# Substitutions at the interface of a minibinder and a bacterial dioxygenase

## The starting design

The starting design is an 86-residue helical minibinder modelled against a prolyl 4-hydroxylase alpha subunit Fe(2+) 2OG dioxygenase domain-containing protein from Gammaproteobacteria. All structures and binding changes described here are computed, not measured in the lab.

Target sequence: MPANVKTRILFRSKHLNLYLVRYPEGHKVGPHLDMISEGRLYKLNCVLVKPKAGGEFSCEKNIFNLFGRVYLFRPDLYQHRVSKIERGSRWLLSFSLNTPGAGEPA

Starting binder sequence: GPSPLYRRLERLLRAQARAAGFRGRIDRDEVRRLADAIDRGDAREAKDIARDLKARRERYPSEDLEYQMANNFAAEVIREMRRRLR

The binder meets two kinds of surface. Its loop between helices 3 and 4 lies on the target's strands, with P61 against target T7 and Y19, and with S62 and E63 hydrogen bonded to target K43 and Y23, respectively. Helix 4 follows the target loop from L33 to E38, presenting binder residues Q68, N72, A75, I78, R79 and R82. Each mutant in this ranked series is made from, and compared with, the running best, initially the starting design.

## The binder loop and the interface margins

Y60K replaces a tyrosine in the binder loop that only grazes target R12. Binding after this substitution is predicted to be reduced. The mutant has no reliable pose, so its contacts are unknown, but a lysine near the target's arginine may introduce charge repulsion.

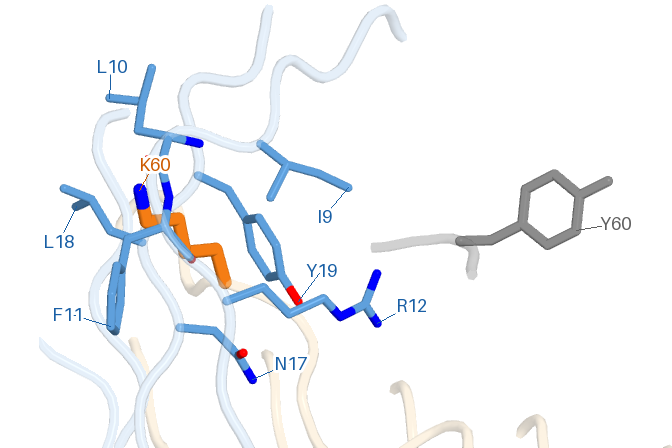
Y60K, overlaid on the earlier design's pose near target R12 and Y19, with the old side chain in gray, the new one in orange and target residues in blue. Each close-up shows one of several predicted models, with close polar atoms joined by dashes; the text follows the consensus of the predictions, so the two can differ.

R82T shortens a helix 4 arginine that hydrogen bonds to the backbone of target S37 and rests against target E38, forming a salt bridge. Relative to the running best, predicted binding deteriorates. No dependable placement emerges. Threonine is neutral and short, so loss of the charge pair is a likely cause.

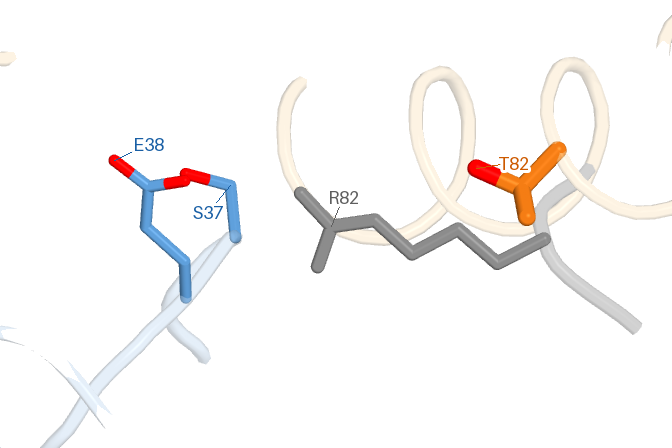
R82T beside target S37 and E38.

Q16L and A19E together alter helix 1, where Q16 lightly touches target L33 and A19 lightly touches target P31. The pair leaves the design a weaker binder in the prediction. Its position on the target is uncertain, and such sparse original contacts neither explain the loss nor show which substitution is responsible.

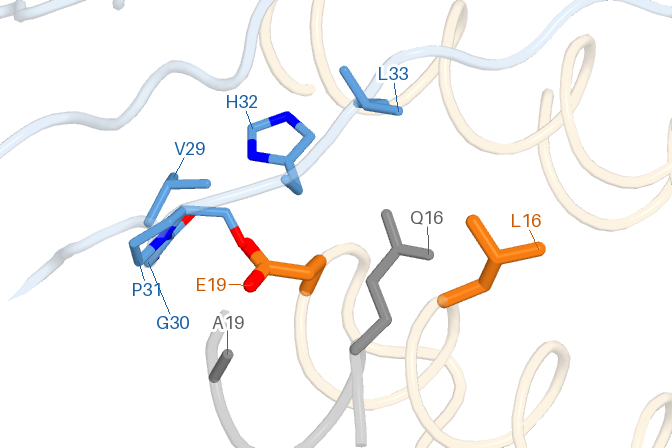
Q16L and A19E, overlaid on the earlier design's pose along target residues V29 to L33.

P61I exchanges the binder loop proline that sits against target T7 and Y19. The expectation is that this substitution weakens binding. The isoleucine cannot be placed with confidence. It is also nonpolar, but lacks the ring that restrains proline's backbone, so the loop may hold its shape less well.

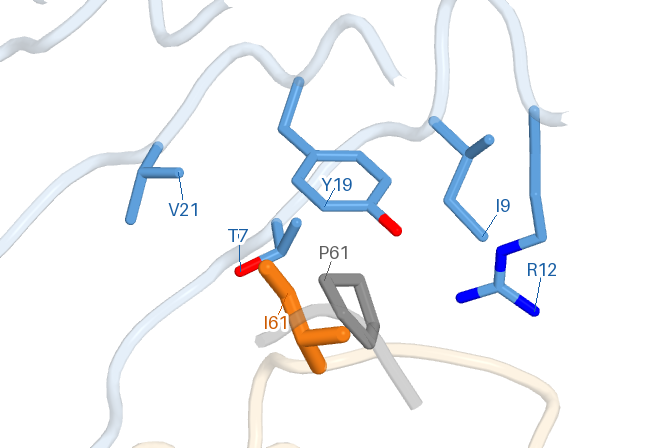
P61I with target T7, Y19 and V21.

E63F changes the binder loop glutamate that lies against target Y23 and hydrogen bonds to it. For this mutant, predicted affinity rises sharply relative to the running best. F63 keeps contact with target Y23 and extends across target T7, Y19, V21 and S94. This largely uncharged strand surface probably suits a phenyl ring better than a carboxylate, which is costly to remove from water, and the added packing appears to outweigh the lost hydrogen bond. E63F is carried forward as the running best.

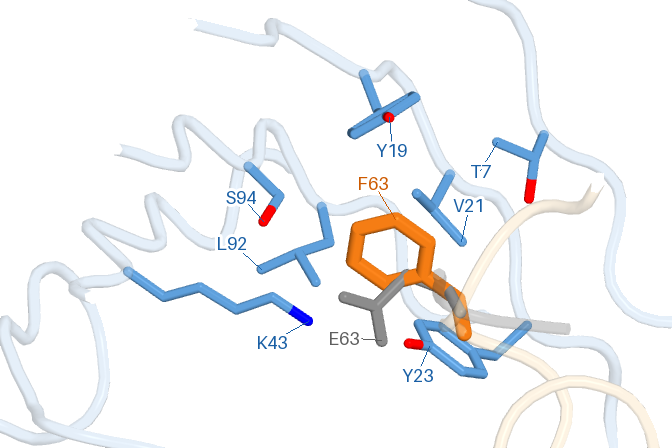
E63F among target T7, Y19, V21, Y23 and S94.

## The helices flanking the loop

L65T alters a leucine at the start of helix 4 that leans on target H32. The mutant is expected to bind much less strongly than the running best. It adopts no well-defined pose. Threonine is shorter, more polar and less favorable in a helix, so it may give up nonpolar contact while also unsettling the backbone.

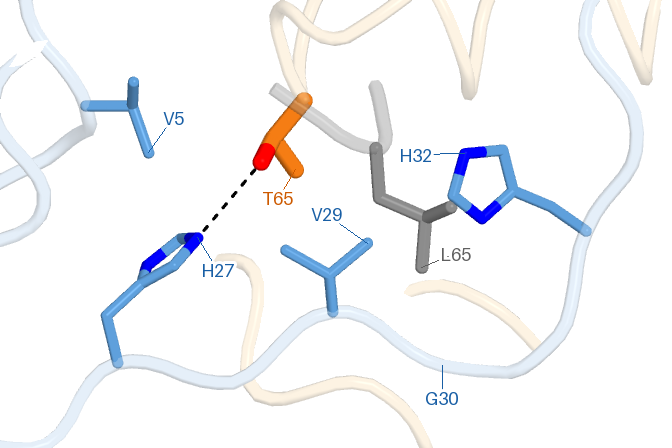
L65T near target V29, G30 and H32.

E58D and A75F are made together. In helix 3, E58 hydrogen bonds through its backbone to target R12, while in helix 4, A75 fits against target M35 and I36. Computed binding after the two substitutions is greatly reduced. Neither new side chain can be located reliably. Phenylalanine may be too large for the alanine's space, and aspartate may destabilize helix 3, but their effects cannot be separated.

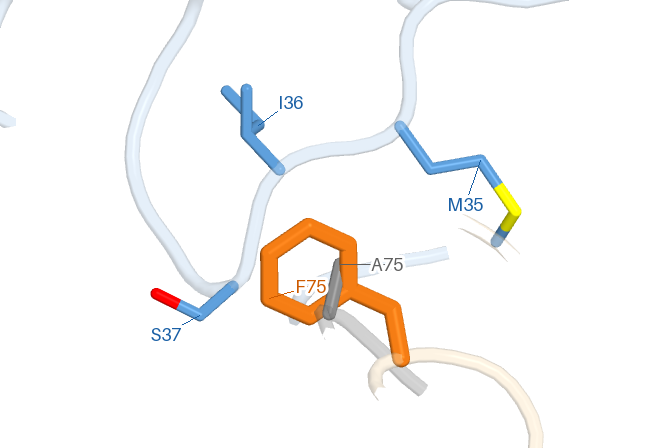
A75F beside target M35, I36 and S37.

R57Q removes the charge from a helix 3 residue in marginal contact with target M35 and S37. Against the running best, modelled binding deteriorates severely. There is no trustworthy pose, and the arginine's slight contacts do not account for so large a change.

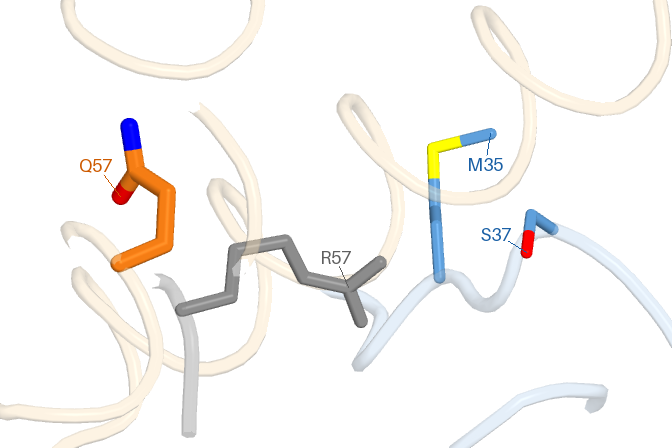
R57Q, overlaid on the earlier design's pose near target M35 and S37.

## Binder position 68 and the adjoining loop

A19W and Q68Y introduce two aromatic side chains. Binder A19 only brushes target P31, whereas binder Q68 lies against target H32 and D34. The substitutions leave a far weaker predicted binder. The bound arrangement is unresolved; either ring could crowd the target loop, and this mutant does not distinguish between them.

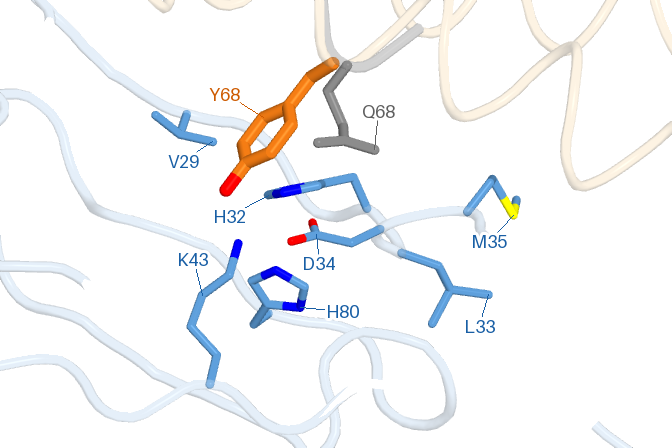
Q68Y with target H32, L33, D34 and M35.

S62E and Q68L replace the binder serine that hydrogen bonds to target K43 and the glutamine beside target H32 and D34. The prediction is that the pair greatly weakens binding. No new contacts can be assigned. Although glutamate could in principle pair with the target's lysine, it may be too long for the serine's site. Leucine may also fit poorly, and neither substitution is tested alone.

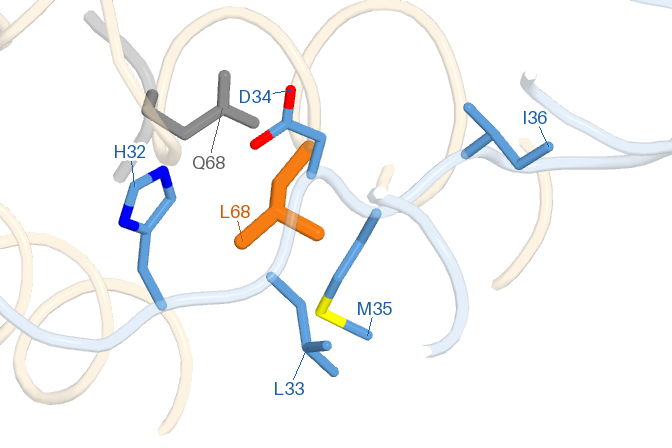
Q68L, overlaid on the earlier design's pose near target H32 and D34.

F63W enlarges the binder ring that covers target T7, Y19, V21, Y23 and S94. Relative to the running best, computed affinity falls steeply. The tryptophan mutant finds no convincing pose. Since phenylalanine outranks both glutamate and tryptophan, the site seems to favor a nonpolar ring of limited size.

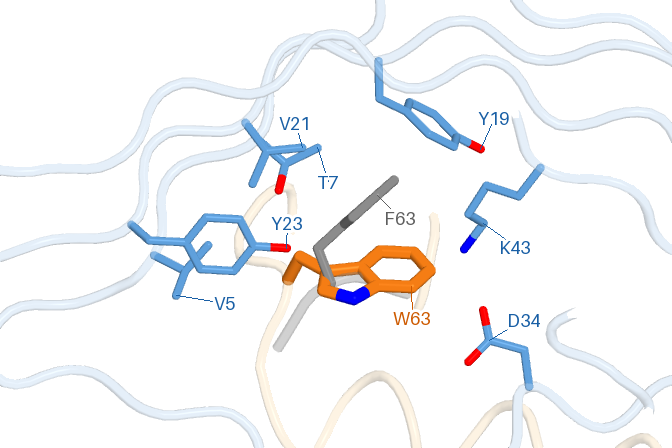
F63W among target T7, Y19, V21, Y23 and K43.

Q68F changes only the helix 4 glutamine that contacts target H32 and D34. This mutant is predicted to bind far less strongly. Its contacts are uncertain, but the loss belongs to a single substitution. An aromatic ring is probably too bulky here, which could also apply to the earlier tyrosine.

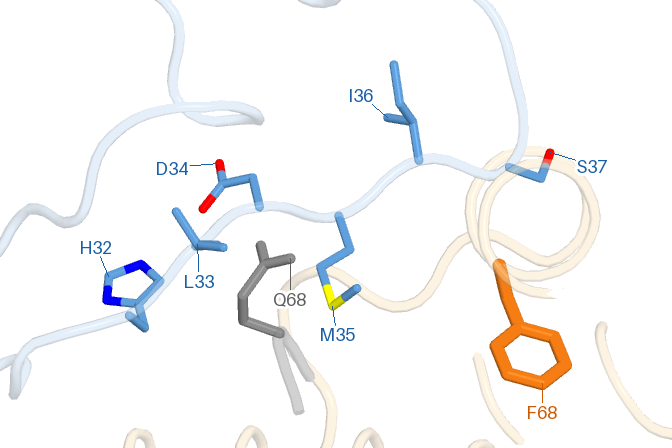
Q68F, overlaid on the earlier design's pose along target residues H32 to S37.

Q68I and E76M both lie in helix 4, where Q68 meets target H32 and D34 and E76 rests on target M35. Predicted binding after these substitutions is improved. Binder I68 retains the contact with target H32 but not D34, and binder M76 lies against target M35. Elsewhere, binder A20 gains a backbone-to-backbone hydrogen bond with target G30.

Methionine is plausibly a better partner than glutamate for the target's nonpolar M35, and compact, beta-branched isoleucine may fit where a ring does not. Neither can be credited alone, and the earlier leucine is an imperfect comparison because it comes with S62E. Both substitutions join E63F in the running best.

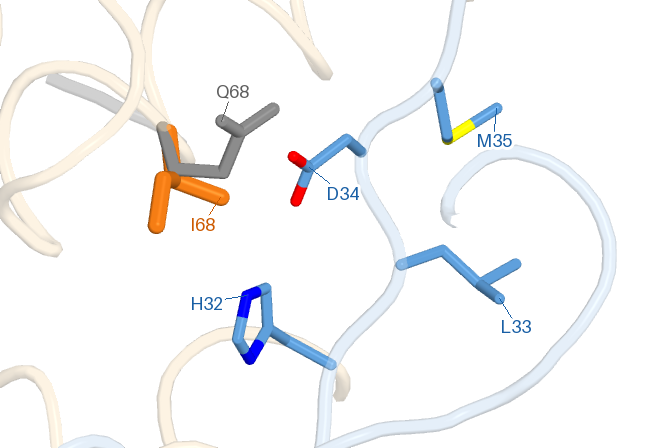
Q68I beside target H32, L33, D34 and M35.

## Positions facing the target's loops

D64Y replaces a binder loop aspartate that makes only glancing contact with target V5. Relative to the new running best, predicted binding deteriorates markedly. The mutant cannot be positioned reliably, and the original contact does not explain the loss. Aspartate often caps the start of a helix, so one possibility is that D64 supports helix 4, which begins just after it.

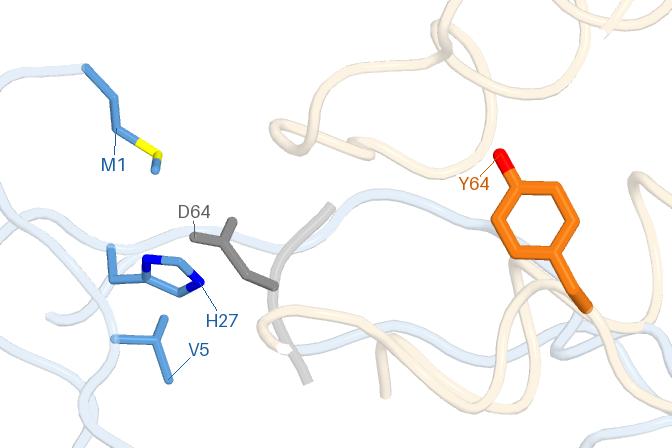
D64Y, overlaid on the earlier design's pose near target M1, V5 and H27.

N72M changes a helix 4 asparagine that hydrogen bonds to the backbone of target L33 and M35 and also nestles against the latter. The substitution leaves a much weaker binder in the computed ranking. No credible pose results. Methionine cannot reproduce the amide's hydrogen bonds, which probably keep the target loop aligned with the helix.

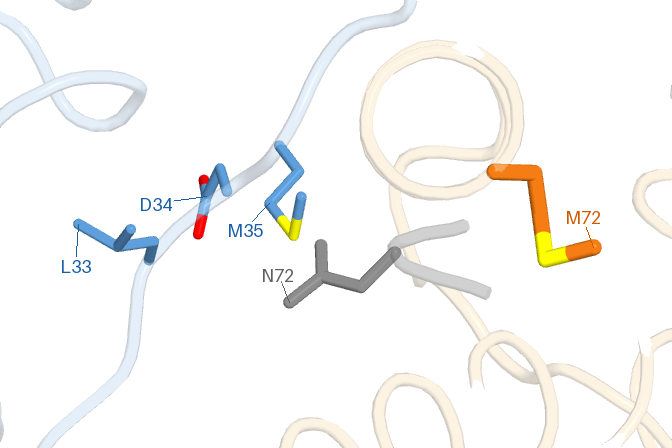
N72M with target L33, D34 and M35.

A19Y enlarges the helix 1 alanine that skims target G30 and P31. This substitution is expected to weaken binding greatly. The tyrosine's contacts cannot be established, but it may obstruct the close approach of binder A20 to target G30. A need for a small residue would also fit the glutamate and tryptophan mutants at binder position 19, although each carries a second substitution.

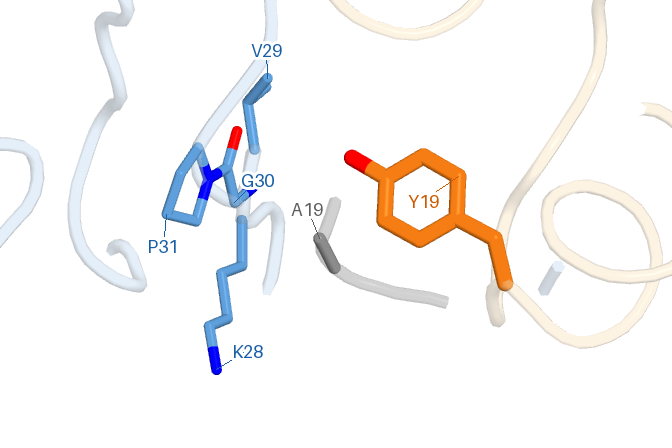
A19Y, overlaid on the earlier design's pose near target K28, V29, G30 and P31.

## The interface as a whole

The best design of the series carries E63F, Q68I and E76M. Its modelled interface is confident, and its predicted binding is far better than that of the starting design.

Final binder sequence: GPSPLYRRLERLLRAQARAAGFRGRIDRDEVRRLADAIDRGDAREAKDIARDLKARRERYPSFDLEYIMANNFAAMVIREMRRRLR

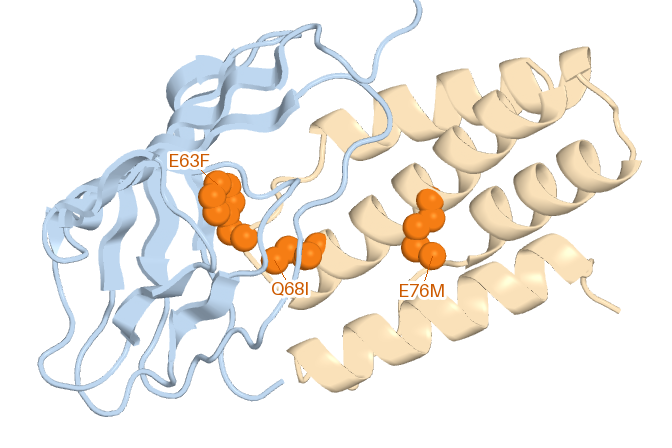
The final complex, with the target in pale blue, the binder in pale orange and side chains that differ from the start as orange spheres.

On the target's strands, the predictions favor a binder loop with phenylalanine at position 63, which in the final model covers target T7, Y19, V21 and S94, and proline at 61, against target T7 and Y19. The phenylalanine is the only gain traceable to a single substitution.

Along the target loop, they favor a helix that combines nonpolar packing with specific polar contacts. Binder L65 meets target V29, binder A75 fits against target M35 and I36, and binder I68 and M76, supported only as a pair, meet target H32 and M35. Asparagine is preferred at binder position 72 for its bonds to the target backbone, and arginine at 82 for its salt bridge with target E38, as far as the contacts suggest. The final model also has binder K54 paired with target E38, binder I78 against target S37, and hydrogen bonds from binder A20, R59 and R79 to target G30, R12 and I36, respectively, though these positions are not varied.

The predictions disfavor tryptophan at binder position 63, aromatic rings at 19 and 68, and possibly bulk at 75. They also favor keeping binder R57, Y60 and D64, whose faint contact with the target does not make them safe to replace.